Student: A phenylalanine sits among arginines on a helical face of our target, large ribosomal subunit protein bL17 from unclassified Elusimicrobiota. How does an antibody Fv meet that surface?

The target sequence is: MGRRQLGVTSSHRRALLRNMATSLFKHERIETTIAKAKELRPYAEKLITHAKKGERFMVRRQIHDKMVFEKLFDVLAPRYAQRPGGYTRILRLAPRLGDNATRGMIMLVS

The starting Fv is: VH: QVQLVQSGAEVKKPGSSVKVSCKAFGGTLSSFSISWVRQAPGQGLEWMGRIGALLGTTNYAQKFQGRVTLIADKSTNTAYMELSSLRSEDTAVYYCAGRIVISDEPGSYIWGQGTMVTVSS VL: DIQMTQSPSSLSASVGDRVTITCRASQGISDFLAWYQQKPEKAPKSLIYAADTLLSGVPSRFSGSGSGTDFTLTISSLQPEDFATYYCQQSADTPFTFGGGTKVEIK

A model of the two together, with the target as the first chain:
């Protein structure tokens, strides 16, 4: 049962990652589950790496929001030009009263 | 409300250099990506390069690589374009065009008024 | 470098005419295309970005279309203030090249 998620296709998962990456780049932090944050991290960091190399077509396939696309090249890529990797951080959020929350925050490092 | 104001016209001899300034008023230069575009008399627009003013990151057209230097001086709120080894073919109006790097309209440019550079012997 | 071929290089038209200007990229550029208007002795003015997105303050008679390699600027009913030169520019890859321009003249 843990080998496969019911009701989730690889196409659906990829669309989710694209949408979450767009939100992450737009807001620079998002709240989600820890599991989703861990899946998002390598995907988002790869997009920043493409932007650092000037690879606009590679990024455009994933980031359709025009403002976020240009932000990635004009703001985020320059911000991380001297950093070899590790552009994101994941923080576990405090549990709410009496629950076993799996919530976390993924954010861009400053 | 932001304006880009460029330095005045220049007459230069072949082999010399020119440095055109582009000063931001009503805003902070570091918020901009500044592009430089030239237009020879009676000709079209030619992209030369850009600079991100916060960190000074540059992209140059290969045609100008080695002859053009773009500078952003945050302390004077002024961007500069320096073009060396001038030739008569460099006679043109030089424009700076600024885009706010985080904007609701990412295609909106604010253009300077242009600077005529004449290269003649 | 990505070449941008603009046509026609000039055209004559009357007030009220529908004007169509085309721009072709030497390779696919997705929707990374902008249109500019330039009047004599003036700096260019941004009209459209991302192929079809009209900037604030630009009259609705201007529209853009296209994706990939073929793009069109349309002026649905030419006004006296629209007599100018129009340029396309791609932003898919540096250098961000311009088309050669289309001069729209009064007939």

Tutor: Every structure and outcome here is computed, and no experiment supports the verdicts on binding. Numbering runs sequentially along each chain; binder residues carry VH or VL, and the rest are the target's. VL covers that phenylalanine, F57, and the basic R56, R60 and K66. VH meets the acidic E70 and D74 and the nonpolar V75 and P78.

Student: What happens with VL T53→W in CDR-L2 and VL A92→D in CDR-L3?

Tutor: The pair is predicted to impair binding, so the start remains the incumbent. VL T53 hydrogen-bonds to K66, while VL A92 rests against F57 and makes a backbone hydrogen bond to R56. The mutant cannot be placed reliably. A bulky indole or a charge beside F57 could be responsible.

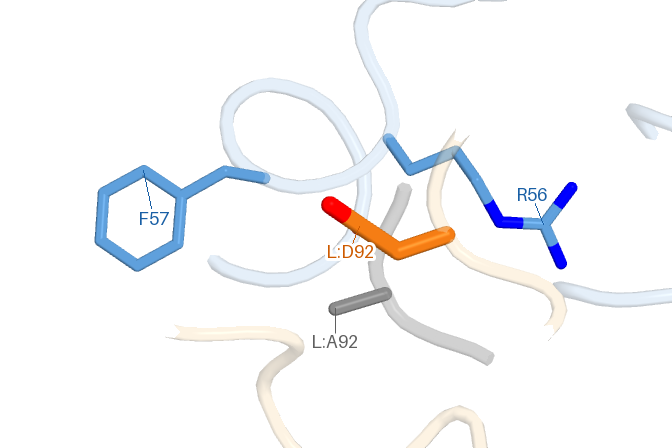
VL A92→D is shown by R56 and F57, with the old side chain gray, the new one orange and target residues blue. Each close-up shows one of several predicted models, with close polar atoms joined by dashes; some don't hold up in repeat predictions, and the text doesn't count them.

Student: And VH V101→F in CDR-H3, with VL A50→S in CDR-L2?

Tutor: This mutant underperforms in silico and is dropped. In the incumbent, VH V101 lies against D74 and V75, and VL A50 against K66. Both replacements are larger and might crowd the interface, but no dependable pose emerges to show it.

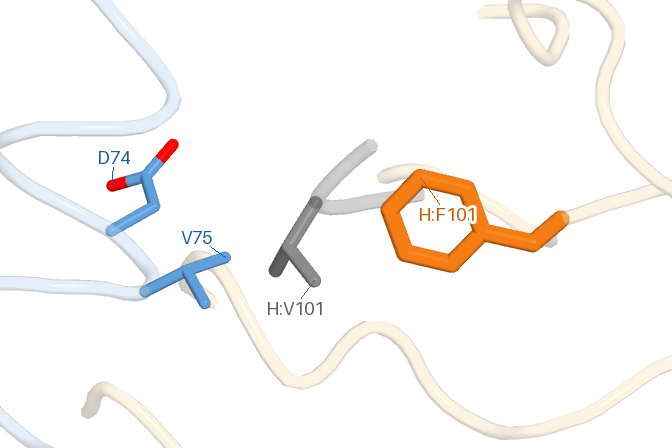
VH V101→F is laid onto the earlier pose beside D74 and V75.

Student: What about two histidines, VH R99→H in CDR-H3 and VL S91→H in CDR-L3?

Tutor: They are expected to reduce affinity, and neither stays. VH R99 forms a salt bridge with D74, and VL S91 a backbone hydrogen bond with R56. Histidine is shorter than arginine and mostly neutral, yet bulkier than serine. With the mutant's placement uncertain, neither swap can be singled out.

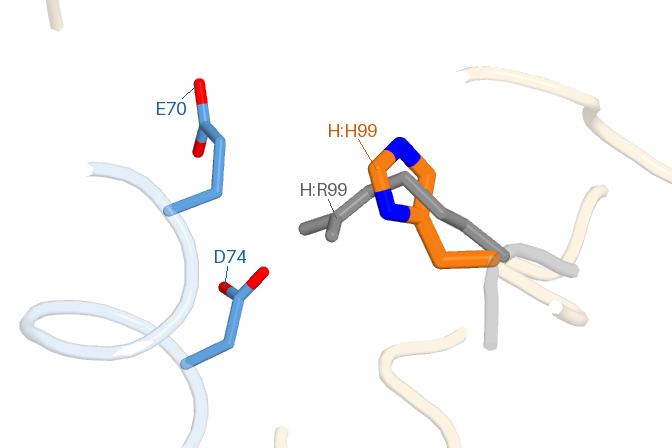
VH R99→H is overlaid on the earlier pose near E70 and D74.

Student: How do VH S33→V in CDR-H1 and VL S30→Y in CDR-L1 fare?

Tutor: They give a better predicted binder, which becomes the incumbent. VH S33 has no stable contact, whereas valine reaches D74. VL S30 only grazes F57 and R60, whereas tyrosine lies against both and R61 too. An aromatic ring suits a phenyl group and flat arginine side chains, though either swap may supply the gain.

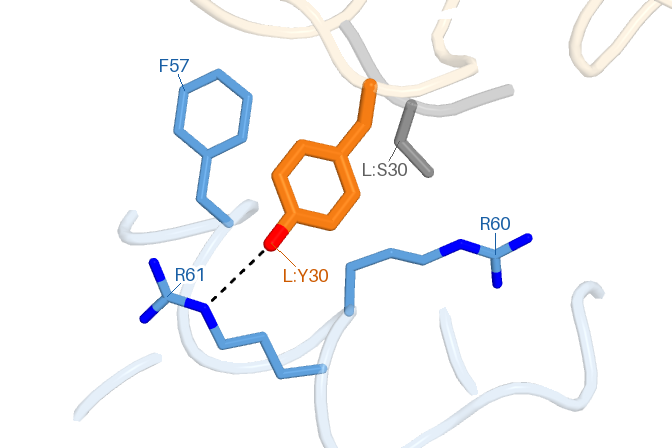
VL S30→Y appears with F57, R60 and R61.

Student: Suppose we combine VH R99→K and VH S103→T in CDR-H3 with VL A50→G?

Tutor: Predicted binding is about the same, so the incumbent stands. Lysine keeps the salt bridges that VH R99 now makes with E70 and D74, as its charge would suggest. Either residue at VH 103 merely brushes M67. Glycine gives up most of alanine's contact with K66, while VL D31 gains a salt bridge to that lysine, perhaps compensating.

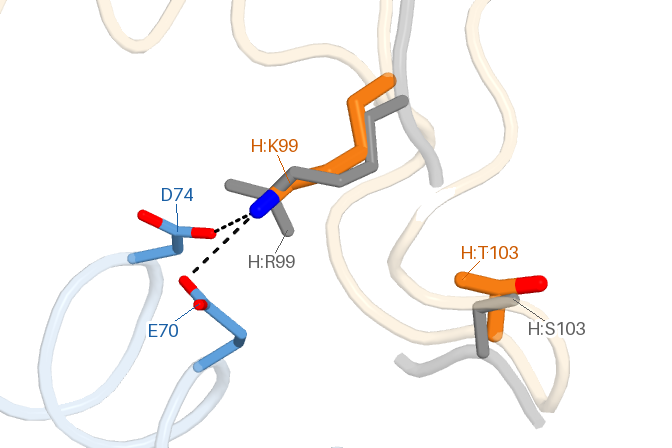
VH R99→K and VH S103→T are drawn with E70 and D74.

Student: What does VL G28→S do in CDR-L1?

Tutor: It is essentially neutral in silico and is not kept. Glycine and serine both just skim F57, so the added hydroxyl probably has little to engage.

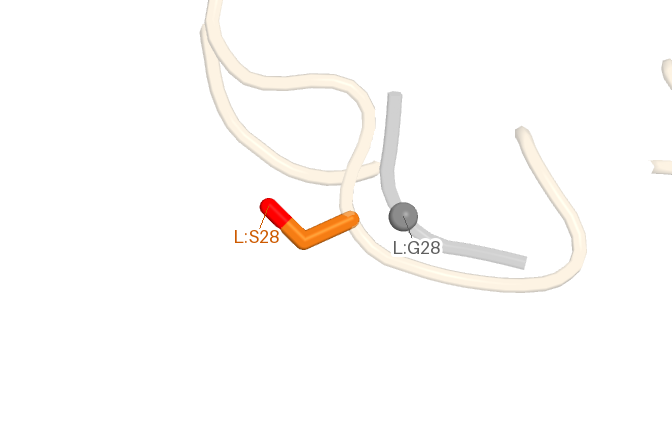
VL G28→S is shown with no target residue near enough to draw.

Student: And two glutamines, VL F32→Q in CDR-L1 and VL T53→Q?

Tutor: That combination is computed to be unfavorable and is set aside. VL F32 contacts R56, R60 and F69, but glutamine retains only R60. The hydrogen bond from VL 53 to K66 disappears, and VL Y30 loses R61. The cost may reflect this general thinning of VL contacts.

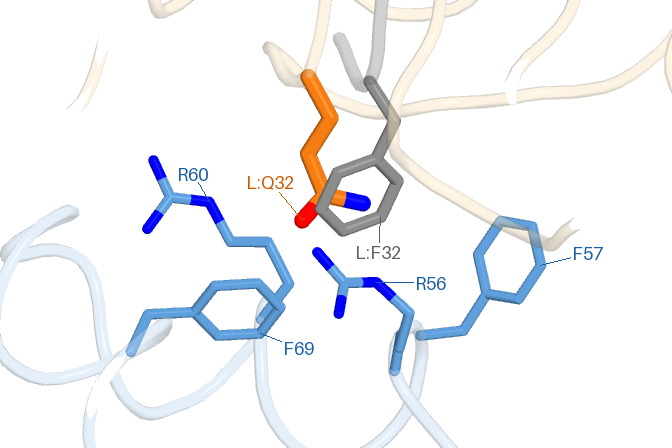
VL F32→Q is seen with R56, F57, R60 and F69.

Student: What comes of VH L55→Y in CDR-H2?

Tutor: It is expected to enhance affinity, and this mutant takes over as incumbent. Leucine touches only P78, while tyrosine spreads across V75, P78 and R79. Aromatic rings sit well against proline, and the broader coverage plausibly explains a gain that belongs to this swap alone.

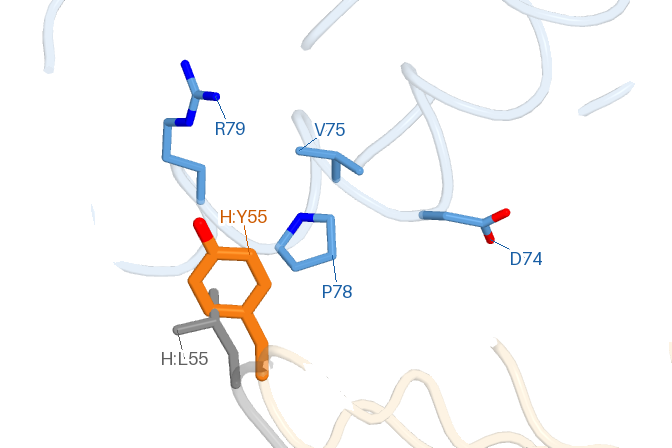
VH L55→Y is displayed beside D74, V75, P78 and R79.

Student: How about VL F32→S together with VL A92→L?

Tutor: The mutant outperforms the incumbent in silico, so both swaps carry forward. Serine gives up the ring's packing against R60 and F69, scarcely reaching R60. At VL 92, where alanine now contacts only F57, leucine adds R60 and a backbone hydrogen bond to R56. It may use space the ring vacates, but the two effects are not separated.

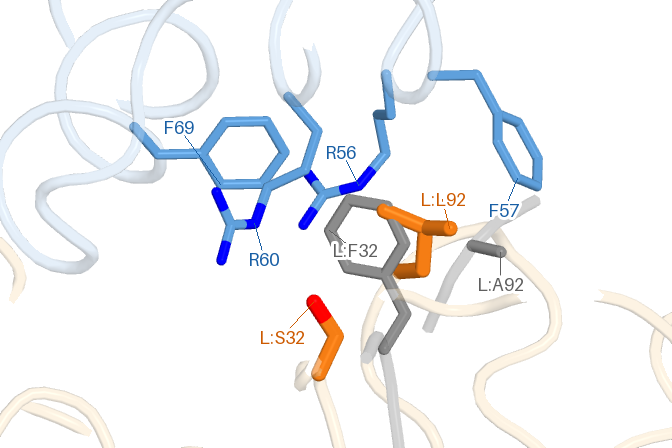
VL A92→L and VL F32→S appear among R56, F57, R60 and F69.

Student: What is the verdict on VL T53→Y with VL D93→R in CDR-L3?

Tutor: It is a far poorer predicted binder, and the incumbent holds. Beforehand, VL T53 has no persistent contact and VL D93 leans on F57; afterward, no trustworthy pose is found. An arginine near R56 could be repelled, although the tyrosine may also contribute.

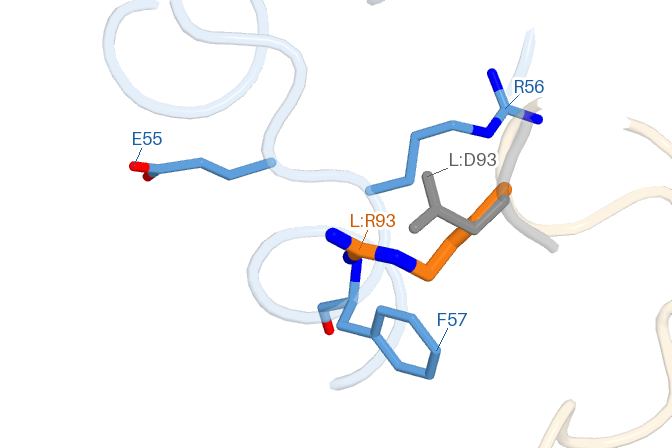
VL D93→R is superimposed on the earlier pose by E55, R56 and F57.

Student: What if VH Y55→L restores the leucine?

Tutor: That is predicted to impair binding greatly, so tyrosine stays. Here the ring covers P78 and R79, and leucine keeps only P78. Single swaps in both directions now agree, suggesting that the ring's reach along this helix matters.

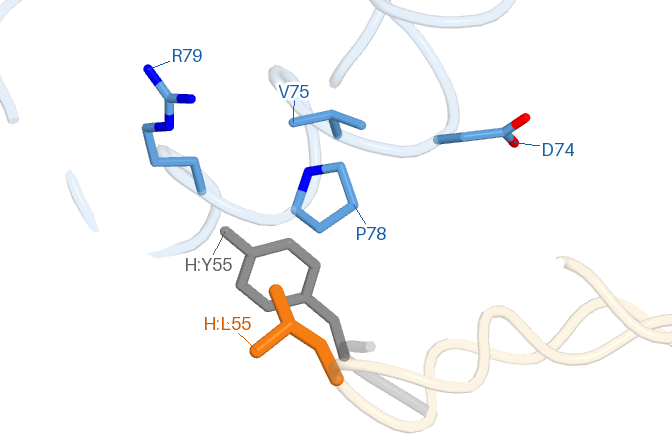
VH Y55→L is pictured with D74, V75, P78 and R79.

Student: And VH Y55→L alongside VL S91→N and VL D93→R?

Tutor: These are expected to reduce affinity sharply, and none is retained. The VL positions keep their contacts with R56 and F57, but the pose shifts. VH 55 leaves P78 and R79 for K52, and VH V33 and VH R50 both lose D74. VH R50 escapes the like charge of R56 and hydrogen-bonds to the G54 backbone, and VH L54 meets A81, apparently without making up the loss. Since the leucine alone is costly, this says little about the VL swaps.

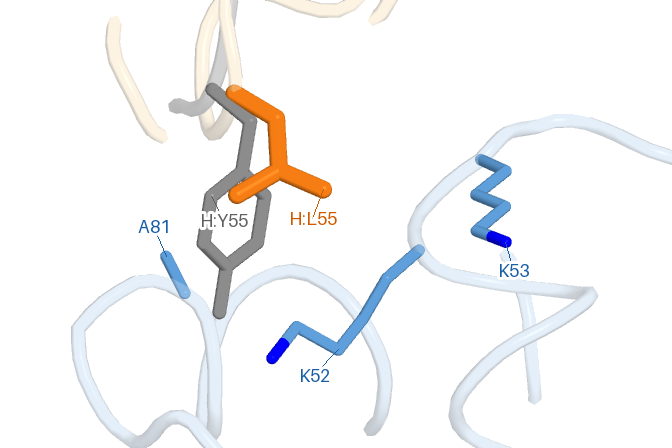
VH Y55→L is shown near K52, K53 and A81, with the old binder laid onto the new pose.

Student: Where do VH S31→N in CDR-H1, VH I102→L in CDR-H3 and VL L92→A lead?

Tutor: Together they are predicted to improve binding, giving a new incumbent. VH 31 has no steady contact either way. Leucine at VH 102 keeps K71 and trades M67 for V75, a suitable nonpolar partner. Alanine at VL 92 replaces leucine's packing and R56 bond with a hydrogen bond between its backbone and that of F57.

Elsewhere, VH V101 gains D74, VH P106 gains E70 and VL Y30 gains F57, while VH R50 loses its D74 salt bridge and VL D93 loses F57. The loops may simply settle better, and no single swap earns the credit.

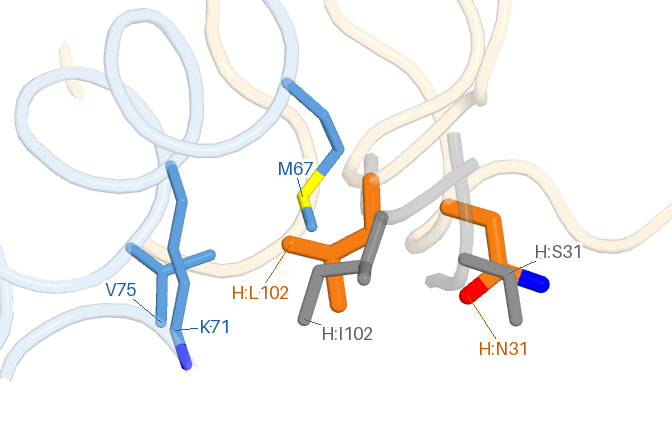
VH I102→L and VH S31→N are drawn with M67, K71 and V75.

Student: What about VH T57→N in CDR-H2 plus VH V101→T?

Tutor: Expected affinity hardly moves, and the incumbent remains. Asparagine settles against P78, which VH T57 only grazes, but that added contact brings no evident benefit. Threonine at VH 101 preserves the packing against D74, probably because its branched shape resembles valine's.

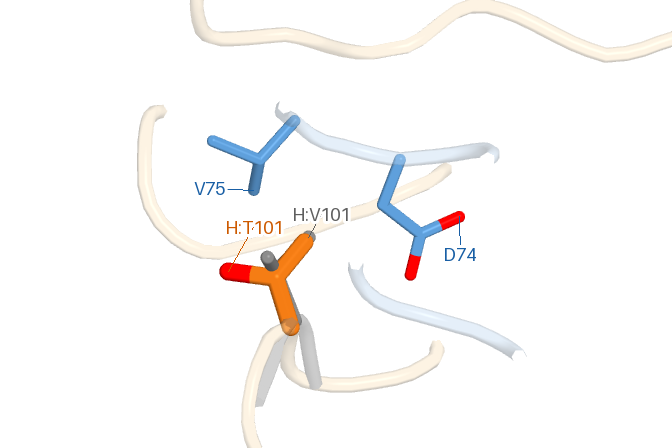
VH V101→T appears next to D74 and V75.

Student: How does VH R99→H behave when paired with VL Y30→I?

Tutor: The mutant roughly ties in silico and is not adopted. Isoleucine covers F57, R60 and R61 as tyrosine does, so a ring may be optional there. Histidine exchanges the E70 and D74 salt bridges for a hydrogen bond to D74, while VH R50 regains its bridge to D74, possibly offsetting the lost charge. Histidine at VH 99 is therefore tolerated in this setting.

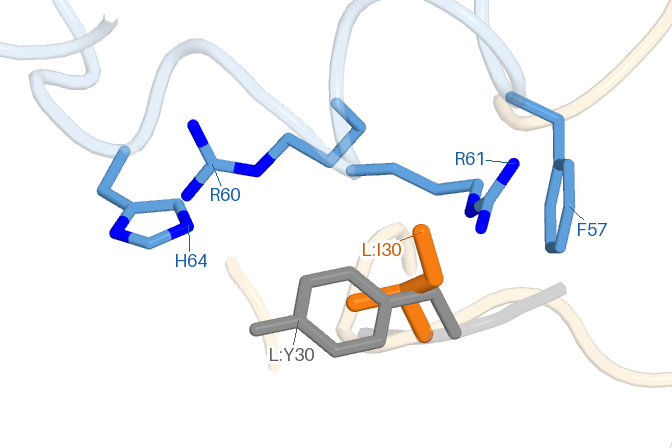
VL Y30→I is viewed with F57, R60, R61 and H64.

Student: And VH R99→Y, VL G28→V and the framework swap VL Y49→Q?

Tutor: That set is computed to be strongly unfavorable and is discarded. In the incumbent, VH R99 pairs with E70 and D74, VL Y49 lies against K66, and VL G28 hardly reaches F57. A bulky neutral ring near two carboxylates could hurt, as could losing the ring beside K66, but the mutant's pose is too uncertain to tell.

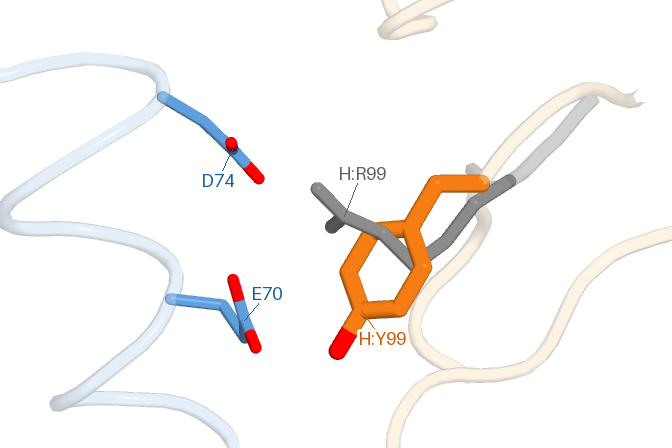
VH R99→Y is placed on the earlier pose alongside E70 and D74.

Student: Which design comes out best overall?

Tutor: The incumbent, carrying VH S31→N, VH S33→V, VH L55→Y, VH I102→L, VL S30→Y and VL F32→S. It is a far better predicted binder than the start, with a confidently modelled interface.

Its sequence is: VH: QVQLVQSGAEVKKPGSSVKVSCKAFGGTLSNFVISWVRQAPGQGLEWMGRIGALYGTTNYAQKFQGRVTLIADKSTNTAYMELSSLRSEDTAVYYCAGRIVLSDEPGSYIWGQGTMVTVSS VL: DIQMTQSPSSLSASVGDRVTITCRASQGIYDSLAWYQQKPEKAPKSLIYAADTLLSGVPSRFSGSGSGTDFTLTISSLQPEDFATYYCQQSADTPFTFGGGTKVEIK

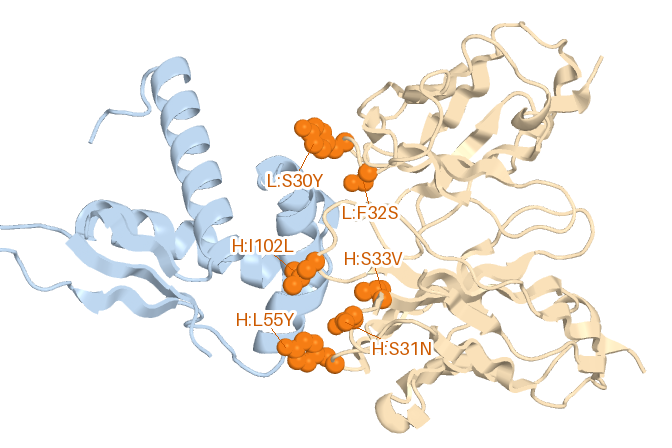
The whole final complex shows the target in pale blue and the binder in pale orange, with side chains that differ from the start as orange spheres.

Student: So what does this target want from a binder?

Tutor: The predictions most clearly favor tyrosine over leucine at VH 55, against P78. They also favor a sizable side chain, tyrosine or isoleucine, at VL 30 across F57, R60 and R61, though that evidence comes from paired swaps. E70 and D74 suit a positive partner at VH 99, either arginine or lysine, with histidine tolerated in a mutant where VH R50 bridges D74. Nearby, compact side chains fit: valine or threonine at VH 101, leucine at VH 102 against K71 and V75, and VH P106 against K66 and E70.

In VL, the preferred model pairs VL D31 with R60 and surrounds K66 with VL Y49, VL A50 and VL T53. VL S91 and VL A92 make backbone hydrogen bonds to R56 and F57, and VL F96 rests on R56.

The predictions argue against giving up the ring at VH 55. More tentatively, since these swaps only come in combinations, they discourage large aromatics at VH 99 or VH 101, bigger residues at VL 53, and aspartate at VL 92 or arginine at VL 93 beside F57.